# Fitting a nanobody to a flavin reductase-like protein

An aspartate sits on a surface loop of the target, a flavin reductase-like domain-containing protein from Reinekea, offering a negative charge beside a leucine, an isoleucine and a nearby tyrosine. The binder facing it is a 113-residue nanobody. All structures and binding effects here come from computation, and none has been tested in the laboratory.

Target sequence: MWRMHVDFTHLAKAEAYRLLTHTVLPRPIAWVLTENENRSYNLAPFSYFNMVSSDPGLLMISVGHKRDGSKKDTWANIERRRRCVVHIASGQHLSAVNETARSLPAEASELVAIDASLIDEPGFDLPRLSACAVAFDCQLYDLHLLGDGPQAVIYLQVKAAYLADELLVNDPTTPDAQALDPLARLGGDDYAQLGTITGLPRPG

Starting nanobody: QVQLQESGGGLVQAGGSLRLSCAASGNIFEGSRMGWYRQAPGKEREFVAAIKFDGGTDYADSVKGRFTISRDNAKNTVYLQMNSLKPEDTAVYYCASLNNPYWGQGTQVTVSS

Folding the sequences together gives this model.
């Protein structure tokens, strides 16, 4: 029968990746827009993503390299431009999110391959996706290189947020999680959406 | 059919000025960042200038201080005022919507010595 104690000090990189990405679940998806040097836009999804702090408001993404060993465009663009827009992807965006994970030349834009209209949101430095209900106008706060890859952990300070009206219908101060319908990454090729939402008052 | 139409190109002496115009359909123009790119023979297309819907501007280093981008949102039109023109500015100039990657047909600008 199955008994599993896994010692990571002897674990191959691919095995560690598989174990972590199939157990640290569900992972929220940051759908990140950045500006290329030619002023076209790059759009890519990242599931190594979370909030970090409320004061200041911080998000993080962890980004690796392309297969050829160069920095992923999102990483290079954030280092140079120091701004990006982080969107929360919803279930309806599954196909587009998956397509924007494709590796393209630095001057190419994923936006041509998907139905991704952009809007200049008042107060944002870079445009946002019109189809996403949540967008964060972010500024590079800090960047740490970790491990032998290395992996870049990029900390992003939220300067402004766009919230679609449908998120606020029931409560103008609290976005509705079910209306947002966030898309999550699982291991392998799998994604998920919210299942049953259960409210439980905090003890004390 | 969505259209971007450039006009105002031509031949000009070095040190001279030209003003390019780009008429856009309303569905491309509204809420969009608009811009100009240029392409000289045998070279890659390069960024020249962009203007946000709210009026914020961005310029390539090679044109800063000489070129001014502007927009008239009531007319769905973007302008590029080009002053102190140099032979290096010779190129086909393309109007673009940066938010929806549409391109115009281009207008030729030729700067003679």
């Amino acid at each position: 029968m199955w008994r599993m104690h896994v010692d990571f000090t002897h674990l191959a990189k691919a095995e560690a990746y598989r174990l972590l990405t199939h157990t640290v679940l569900p992972r929220p998806i940051a759908w990140v827009l950045t500006e290329n040097e030619n002023r076209s836009y790059n759009l890519a999804p990242f599931s190594y993503f979370n909030m970090v702090s409320s004061d200041p408001g911080l998000l993080m993404i962890s980004v690796g390299h392309k297969r050829d060993g160069s920095k992923k465009d999102t990483w290079a663009n954030i280092e140079r431009r120091r701004r990006c827009v982080v969107h929360i992807a919803s279930g309806q965006h599954l196909s587009a999110v998956n397509e924007t994970a494709r590796s393209l030349p630095a001057e190419a834009s994923e936006l041509v391959a998907i139905d991704a209209s952009l809007i200049d949101e008042p107060g944002f430095d870079l445009p946002r996706l019109s189809a996403c209900a949540v967008a964060f106008d972010c500024q590079l706060y800090d960047l740490h290189l970790l491990g032998d890859g290395p992996q870049a952990v990029i900390y992003l300070q939220v300067k402004a947020a766009y919230l679609a009206d449908e998120l606020l219908v029931n409560d103008p101060t609290t976005p509705d999680a079910q209306a947002l319908d966030p898309l999550a990454r699982l291991g392998g090729d799998d994604y998920a959406q919210l299942g049953t939402i259960t409210g439980l008052p905090r003890p004390g | 059919q969505v259209q971007l139409q450039e006009s105002g190109g031509g031949l000009v002496q070095a040190g001279g000025s030209l003003r390019l115009s780009c008429a856009a359909s309303g569905n491309i123009f509204e809420g969009s960042r608009m811009g100009w790119y240029r392409q000289a023979p045998g070279k890659e297309r390069e960024f020249v200038a962009a203007i946000k819907f709210d009026g914020g501007t961005d310029y390539a280093d090679s044109v800063k201080g000489r070129f001014t981008i502007s927009r008239d949102n009531a007319k769905n039109t973007v302008y590029l005022q080009m002053n102190s023109l140099k032979p290096e500015d010779t190129a086909v100039y393309y109007c673009a919507s940066l938010n929806n990657p549409y391109w115009g047909q281009g207008t030729q600008v030729t700067v003679s010595s």

Residues are numbered sequentially along each chain, without an antibody numbering scheme. At the outset, the nanobody's CDR1 and CDR2 loops meet target Asp120, its framework lies against target Asn38 and Arg39, and CDR3 reaches target Val112 and Leu118. Each round makes one or more swaps in the template, the best nanobody so far.

## 1. G31N/F53W

What does G31N/F53W do, enlarging one residue in CDR1 and another in CDR2? Predicted binding is improved, and the pair enters the template.

Asn31 keeps the glycine's backbone hydrogen bond to target Asp120. Trp53, like the phenylalanine, rests against that aspartate and bonds to it through the backbone. The larger indole may cover the loop better, but the contacts are unchanged and neither swap can be credited alone.

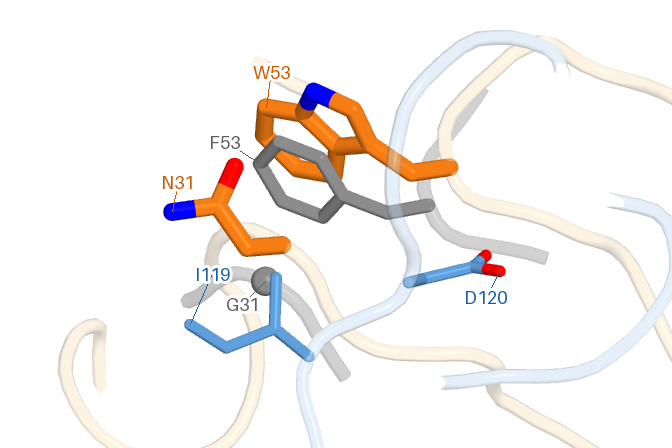
G31N/F53W beside target Ile119 and Asp120, with old side chains in gray, new ones in orange and target residues in blue. Here and below, any dashes link polar atoms that lie close in one sampled model; the text goes by what most predictions agree on, which may be fewer bonds.

## 2. S32L

How does the nanobody fare with S32L in CDR1? It is predicted to bind worse, so serine stays.

Ser32 only grazes target Asp120, and leucine adds just a glancing contact with target Leu118. A greasy side chain near a carboxylate may be a poor trade when it finds so little to cover.

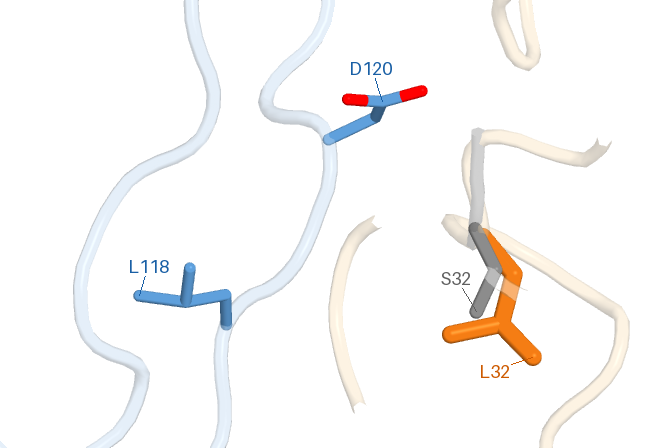
S32L near target Leu118 and Asp120.

## 3. K52Y

Can tyrosine stand in for the CDR2 lysine, as in K52Y? The variant underperforms badly in silico and is dropped.

Lys52 donates a hydrogen bond to the backbone of target Phe124, whereas the tyrosine variant has no reliable docked position. A slim, flexible cation plausibly suits this acidic loop better than a rigid ring.

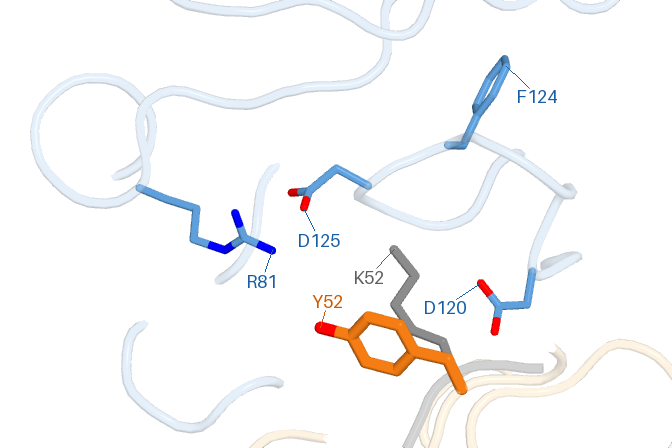
K52Y with target Arg81, Asp120, Phe124 and Asp125.

## 4. S32N

What comes of S32N, a polar swap in CDR1? Predicted binding is essentially unchanged, and the template keeps serine.

Asparagine brushes target Asp120 much as serine does. In CDR3, Asn99 gains a hydrogen bond to target Asp120 and contact with target Pro127, while Asn100 bonds to the backbone of target Leu118. These additions bring no clear benefit.

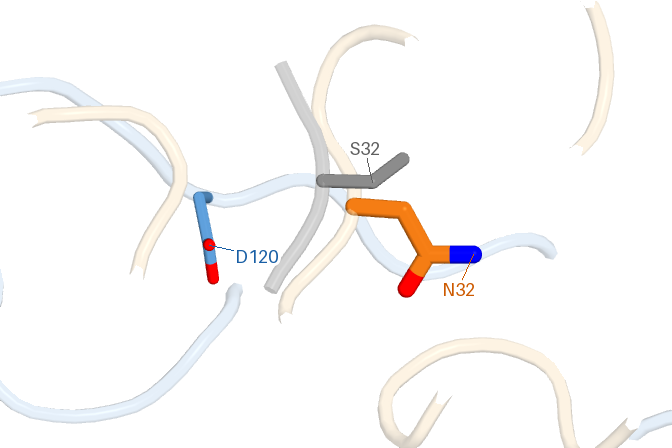
S32N beside target Asp120.

## 5. S32D/L98P

What happens when S32D/L98P puts an acid in CDR1 and a proline in CDR3? Predicted binding is sharply reduced, and both swaps are discarded.

In the template, Ser32 lightly touches target Asp120, and Leu98 skims target Arg39 and Tyr41. The variant cannot be placed with confidence. Asp32 might repel the target's aspartate, and proline might distort CDR3, but this round cannot separate the two.

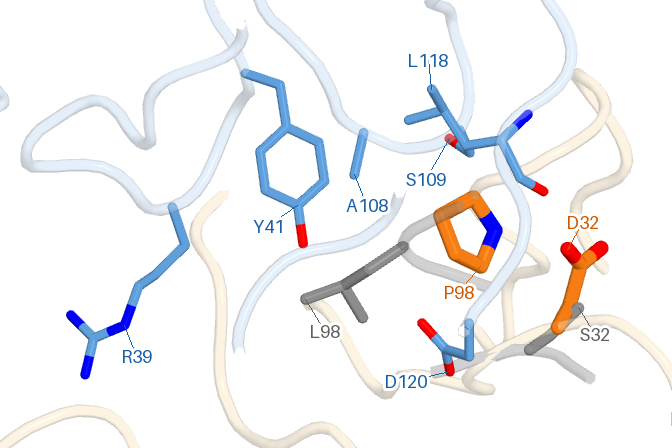
S32D/L98P with target residues including Arg39, Tyr41, Leu118 and Asp120.

## 6. N99Y

How does N99Y, an aromatic swap in CDR3, compare? It outperforms the template in silico and replaces it.

Asn99 lies against target Leu118. Tyr99 keeps that contact and extends to target Tyr41, Asp120 and Pro127, hydrogen-bonding to Asp120 and, backbone to backbone, to Leu118. A ring with a polar tip seems well matched to a hydrophobic patch bordered by an acid.

Elsewhere, nanobody Phe47 gains contact with target Asn38, Pro101 meets target Leu111, and Asn100 bonds to target Ser117. CDR1 gives ground: Asn31 loses its bond to target Asp120, and Arg33 loses its links to target Asp120 and Asp125.

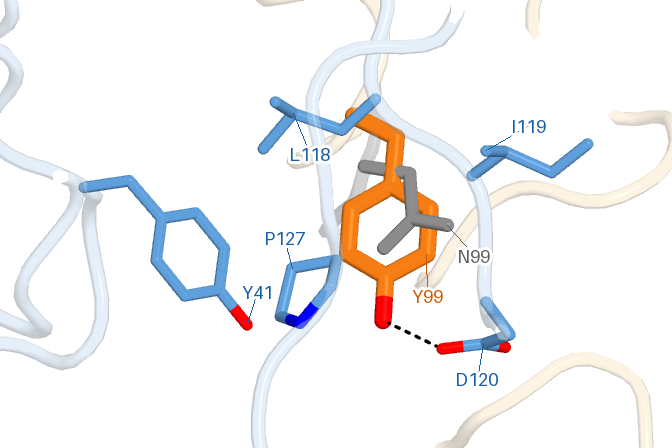
N99Y among target Tyr41, Leu118, Ile119, Asp120 and Pro127.

## 7. K52R/Y99F

What is the effect of two conservative swaps together, K52R/Y99F? The nanobody is predicted to bind far worse, so the template stands.

Lys52 has only faint contact with target Asp120 and Asp125, while Arg52 bonds to the backbones of target Phe124 and Asp125. Phe99 keeps the ring contacts and adds target Ile119, but loses the hydrogen bonds to target Asp120 and Leu118. Nanobody Arg33 also trades its salt bridge with target Glu35 for one with Asp120. The new bonds evidently do not compensate, though this round alone cannot apportion the loss.

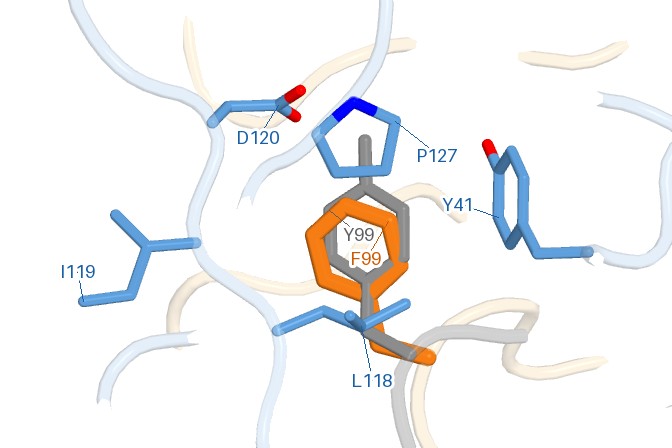
The Y99F swap of this pair, with target Tyr41, Leu118, Ile119, Asp120 and Pro127.

## 8. Y99W

What does a larger ring do in CDR3, with Y99W? Predicted binding is greatly reduced, and tyrosine is retained.

The tyrosine's contacts with target Tyr41, Leu118, Asp120 and Pro127 give way to a complex too uncertain to interpret. The indole may be too wide for this space, and it cannot place a hydrogen-bond donor where tyrosine does.

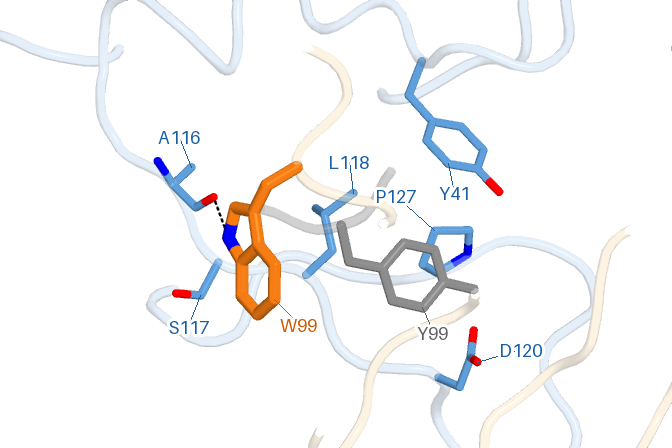
Y99W with target residues including Tyr41, Leu118, Asp120 and Pro127.

## 9. Y99F

How does Y99F perform on its own? It underperforms the template in silico and is set aside.

Phe99 again covers the tyrosine's patch plus target Ile119, without the hydrogen bonds, and nanobody Arg33 again shifts from target Glu35 to Asp120. Since only a hydroxyl is removed, its bond to target Asp120 probably matters. The loss is smaller than in round 7, suggesting that K52R carries its own cost there.

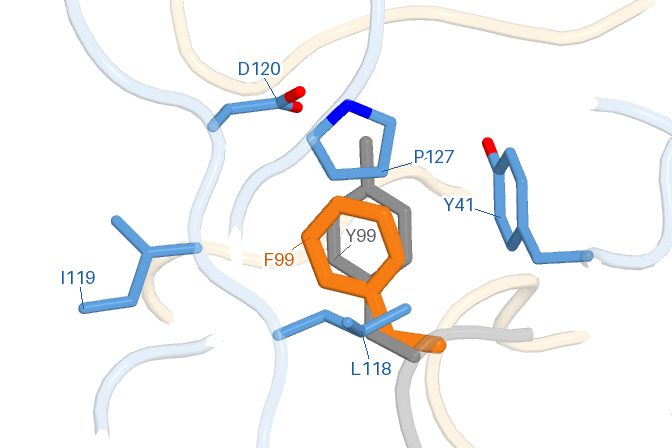
Y99F among target Tyr41, Leu118, Ile119, Asp120 and Pro127.

## 10. L98V

What follows from shortening a CDR3 leucine with L98V? Predicted binding is much reduced, so leucine remains.

Leu98 makes only light contact with target Arg39 and Tyr41, yet the valine variant finds no dependable binding geometry. Those contacts hardly explain so large a loss. Valine branches next to the backbone, which might alter how CDR3 presents Tyr99.

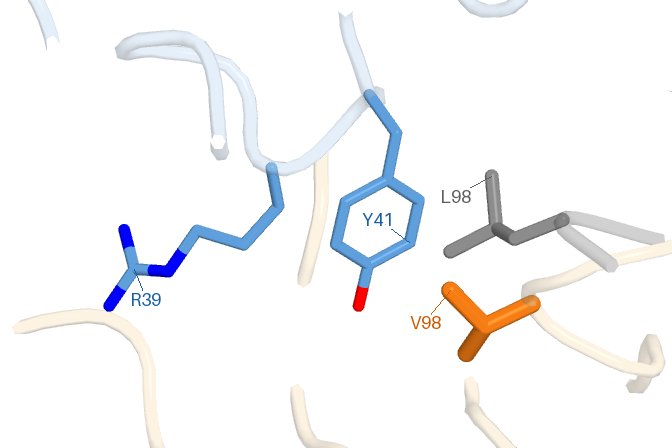
L98V near target Arg39 and Tyr41.

## 11. S32N

What does S32N do now that the template carries Tyr99? This time the nanobody is predicted to bind better, and the swap is carried forward.

Neither serine nor asparagine holds a steady contact with the target. Nanobody Leu98 settles against target Arg39, while Asp58 approaches the like-charged target Glu35. Tyr99 loses its backbone bond to target Leu118, Asn100 its bond to target Ser117, and Pro101 its contact with target Leu111.

These shifts do not account for the gain, which may be an indirect effect on loop shape. Comparison with round 4 shows that a swap's value can depend on its background.

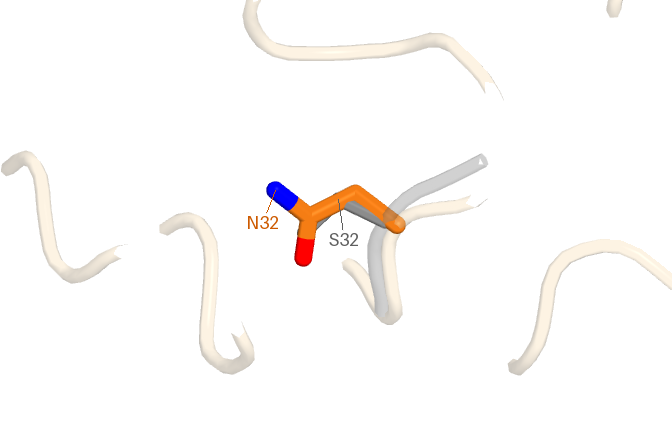
S32N, with no target residue close enough to be drawn.

## 12. L98I

Does the isomeric swap L98I make a difference in CDR3? Predicted binding is reduced, and the template keeps leucine.

Leu98 lies along target Arg39, whereas isoleucine contacts target Tyr41 instead. Size and hydrophobicity are the same, so shape is the likely cause. Like valine, isoleucine branches close to the backbone.

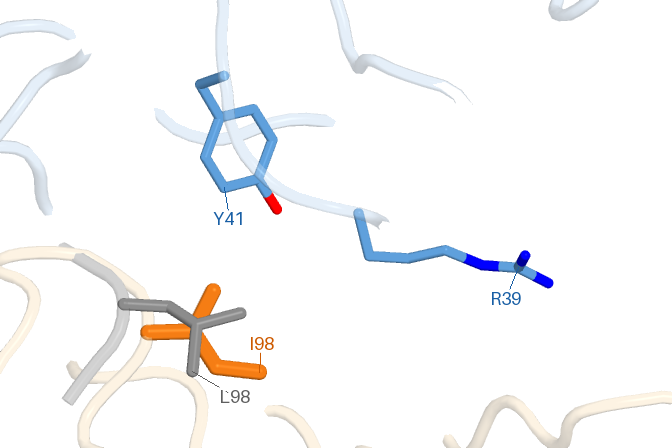
L98I beside target Arg39 and Tyr41.

## 13. D58W

What happens when D58W exchanges a CDR2 acid for an indole? The variant is predicted to bind much worse and is not kept.

Asp58 forms a salt bridge with target Arg39, despite sitting near target Glu35. With tryptophan, no convincing complex emerges. The lost charge pair, the added bulk or both probably outweigh any relief from repulsion.

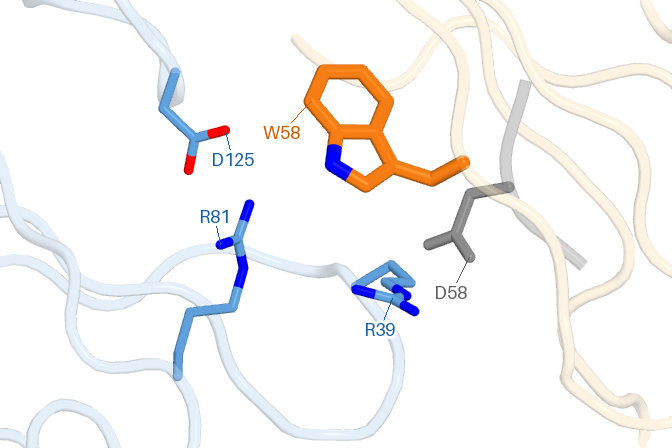
D58W with target Arg39, Arg81 and Asp125.

## 14. Y99V

How does a small aliphatic side chain serve in CDR3, with Y99V? It falls far short of the template in silico, so tyrosine stays.

Val99 touches target Leu118, Ile119 and Pro127 but loses target Tyr41 and the hydrogen bond to Asp120. Nanobody Arg33 gives up target Glu35 and nears the like-charged target Arg81, while Tyr37 and Lys52 lose their bonds to the target backbone. Asn31 regains its bond to target Asp120, but valine appears too short to hold the wider arrangement together.

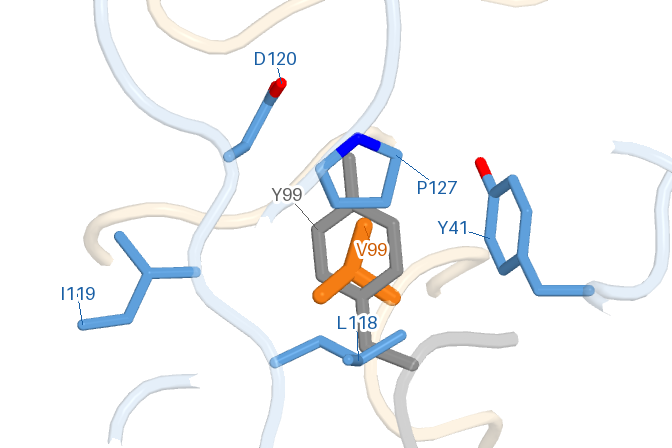
Y99V among target Tyr41, Leu118, Ile119, Asp120 and Pro127.

## 15. W53F/Y99V

What results from W53F/Y99V, pairing that valine with the original CDR2 phenylalanine? Predicted binding is again greatly reduced, and neither swap is adopted.

In the template, Trp53 only brushes target Asp120, while Tyr99 bonds to it and spans the neighboring patch. The variant's placement is too uncertain to assign contacts. Y99V is already very costly alone, so this says little about position 53.

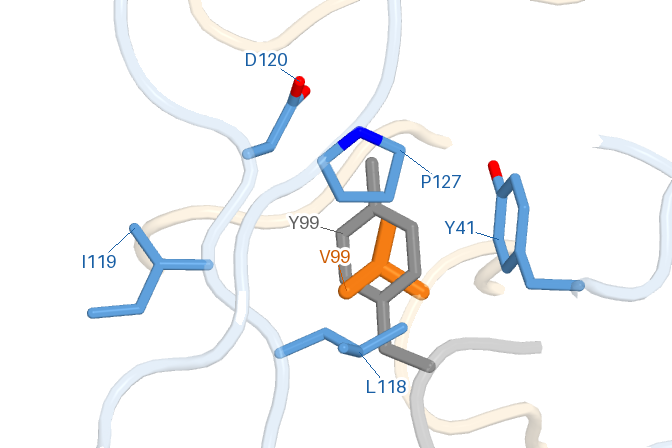
The Y99V swap of this pair, with target Tyr41, Leu118, Ile119, Asp120 and Pro127.

## 16. W53Y

What does W53Y change in CDR2? Predicted binding is about the same, and the template retains tryptophan.

The tryptophan's faint contact with target Asp120 disappears, and tyrosine makes no lasting contact of its own. In this template, position 53 seems peripheral enough to accept either ring.

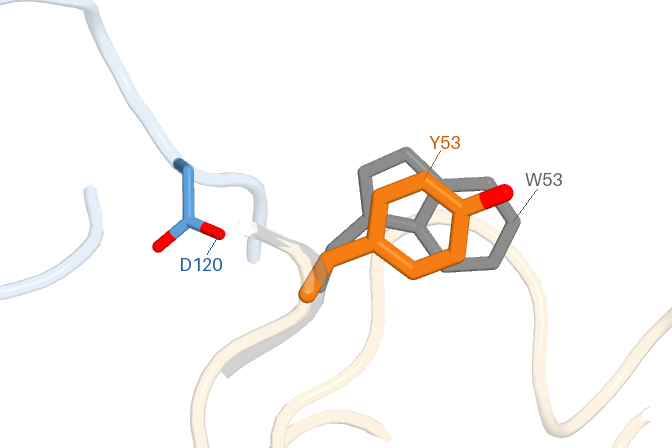
W53Y near target Asp120.

## What the target asks of a binder

The best design is the template from round 11, carrying G31N/S32N/F53W/N99Y. It is predicted to bind far better than the starting nanobody, and its interface is modeled with confidence.

Final nanobody: QVQLQESGGGLVQAGGSLRLSCAASGNIFENNRMGWYRQAPGKEREFVAAIKWDGGTDYADSVKGRFTISRDNAKNTVYLQMNSLKPEDTAVYYCASLYNPYWGQGTQVTVSS

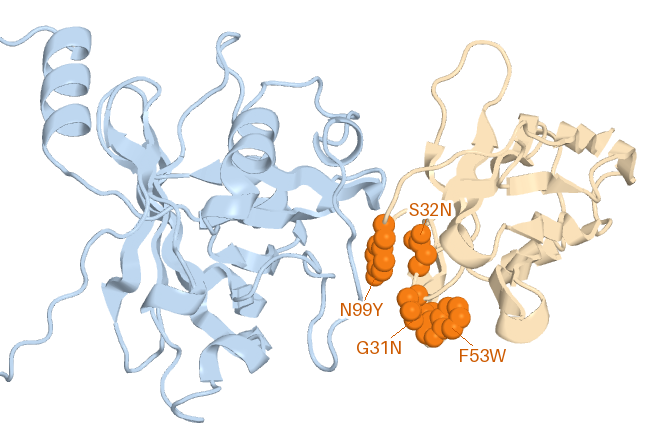
The final complex, with the target in pale blue, the nanobody in pale orange and side chains that differ from the start as orange spheres.

The predictions favor tyrosine at nanobody position 99, with its ring against target Tyr41, Leu118 and Pro127 and a hydrogen bond to Asp120. They also favor Leu98 and Asp58, which meet target Arg39 through nonpolar contact and a salt bridge respectively, and Lys52, which bonds to the backbone of target Asp125.

Other nanobody residues complete the modeled interface, though no swap tests them. Arg33 pairs with target Glu35 and bonds to Tyr41, Tyr37 bonds to the backbone of target Asn38, Phe47 covers target Asn38 and Arg39, and Pro101 rests on the helical target Val112. At the edge, asparagine is preferred at position 32 once Tyr99 is present, and position 53 accepts tryptophan or tyrosine.

The predictions argue against removing the hydroxyl or changing the ring size at 99, branching next to the backbone at 98, leucine at 32, and bulky aromatics in place of the charged residues at 52 and 58.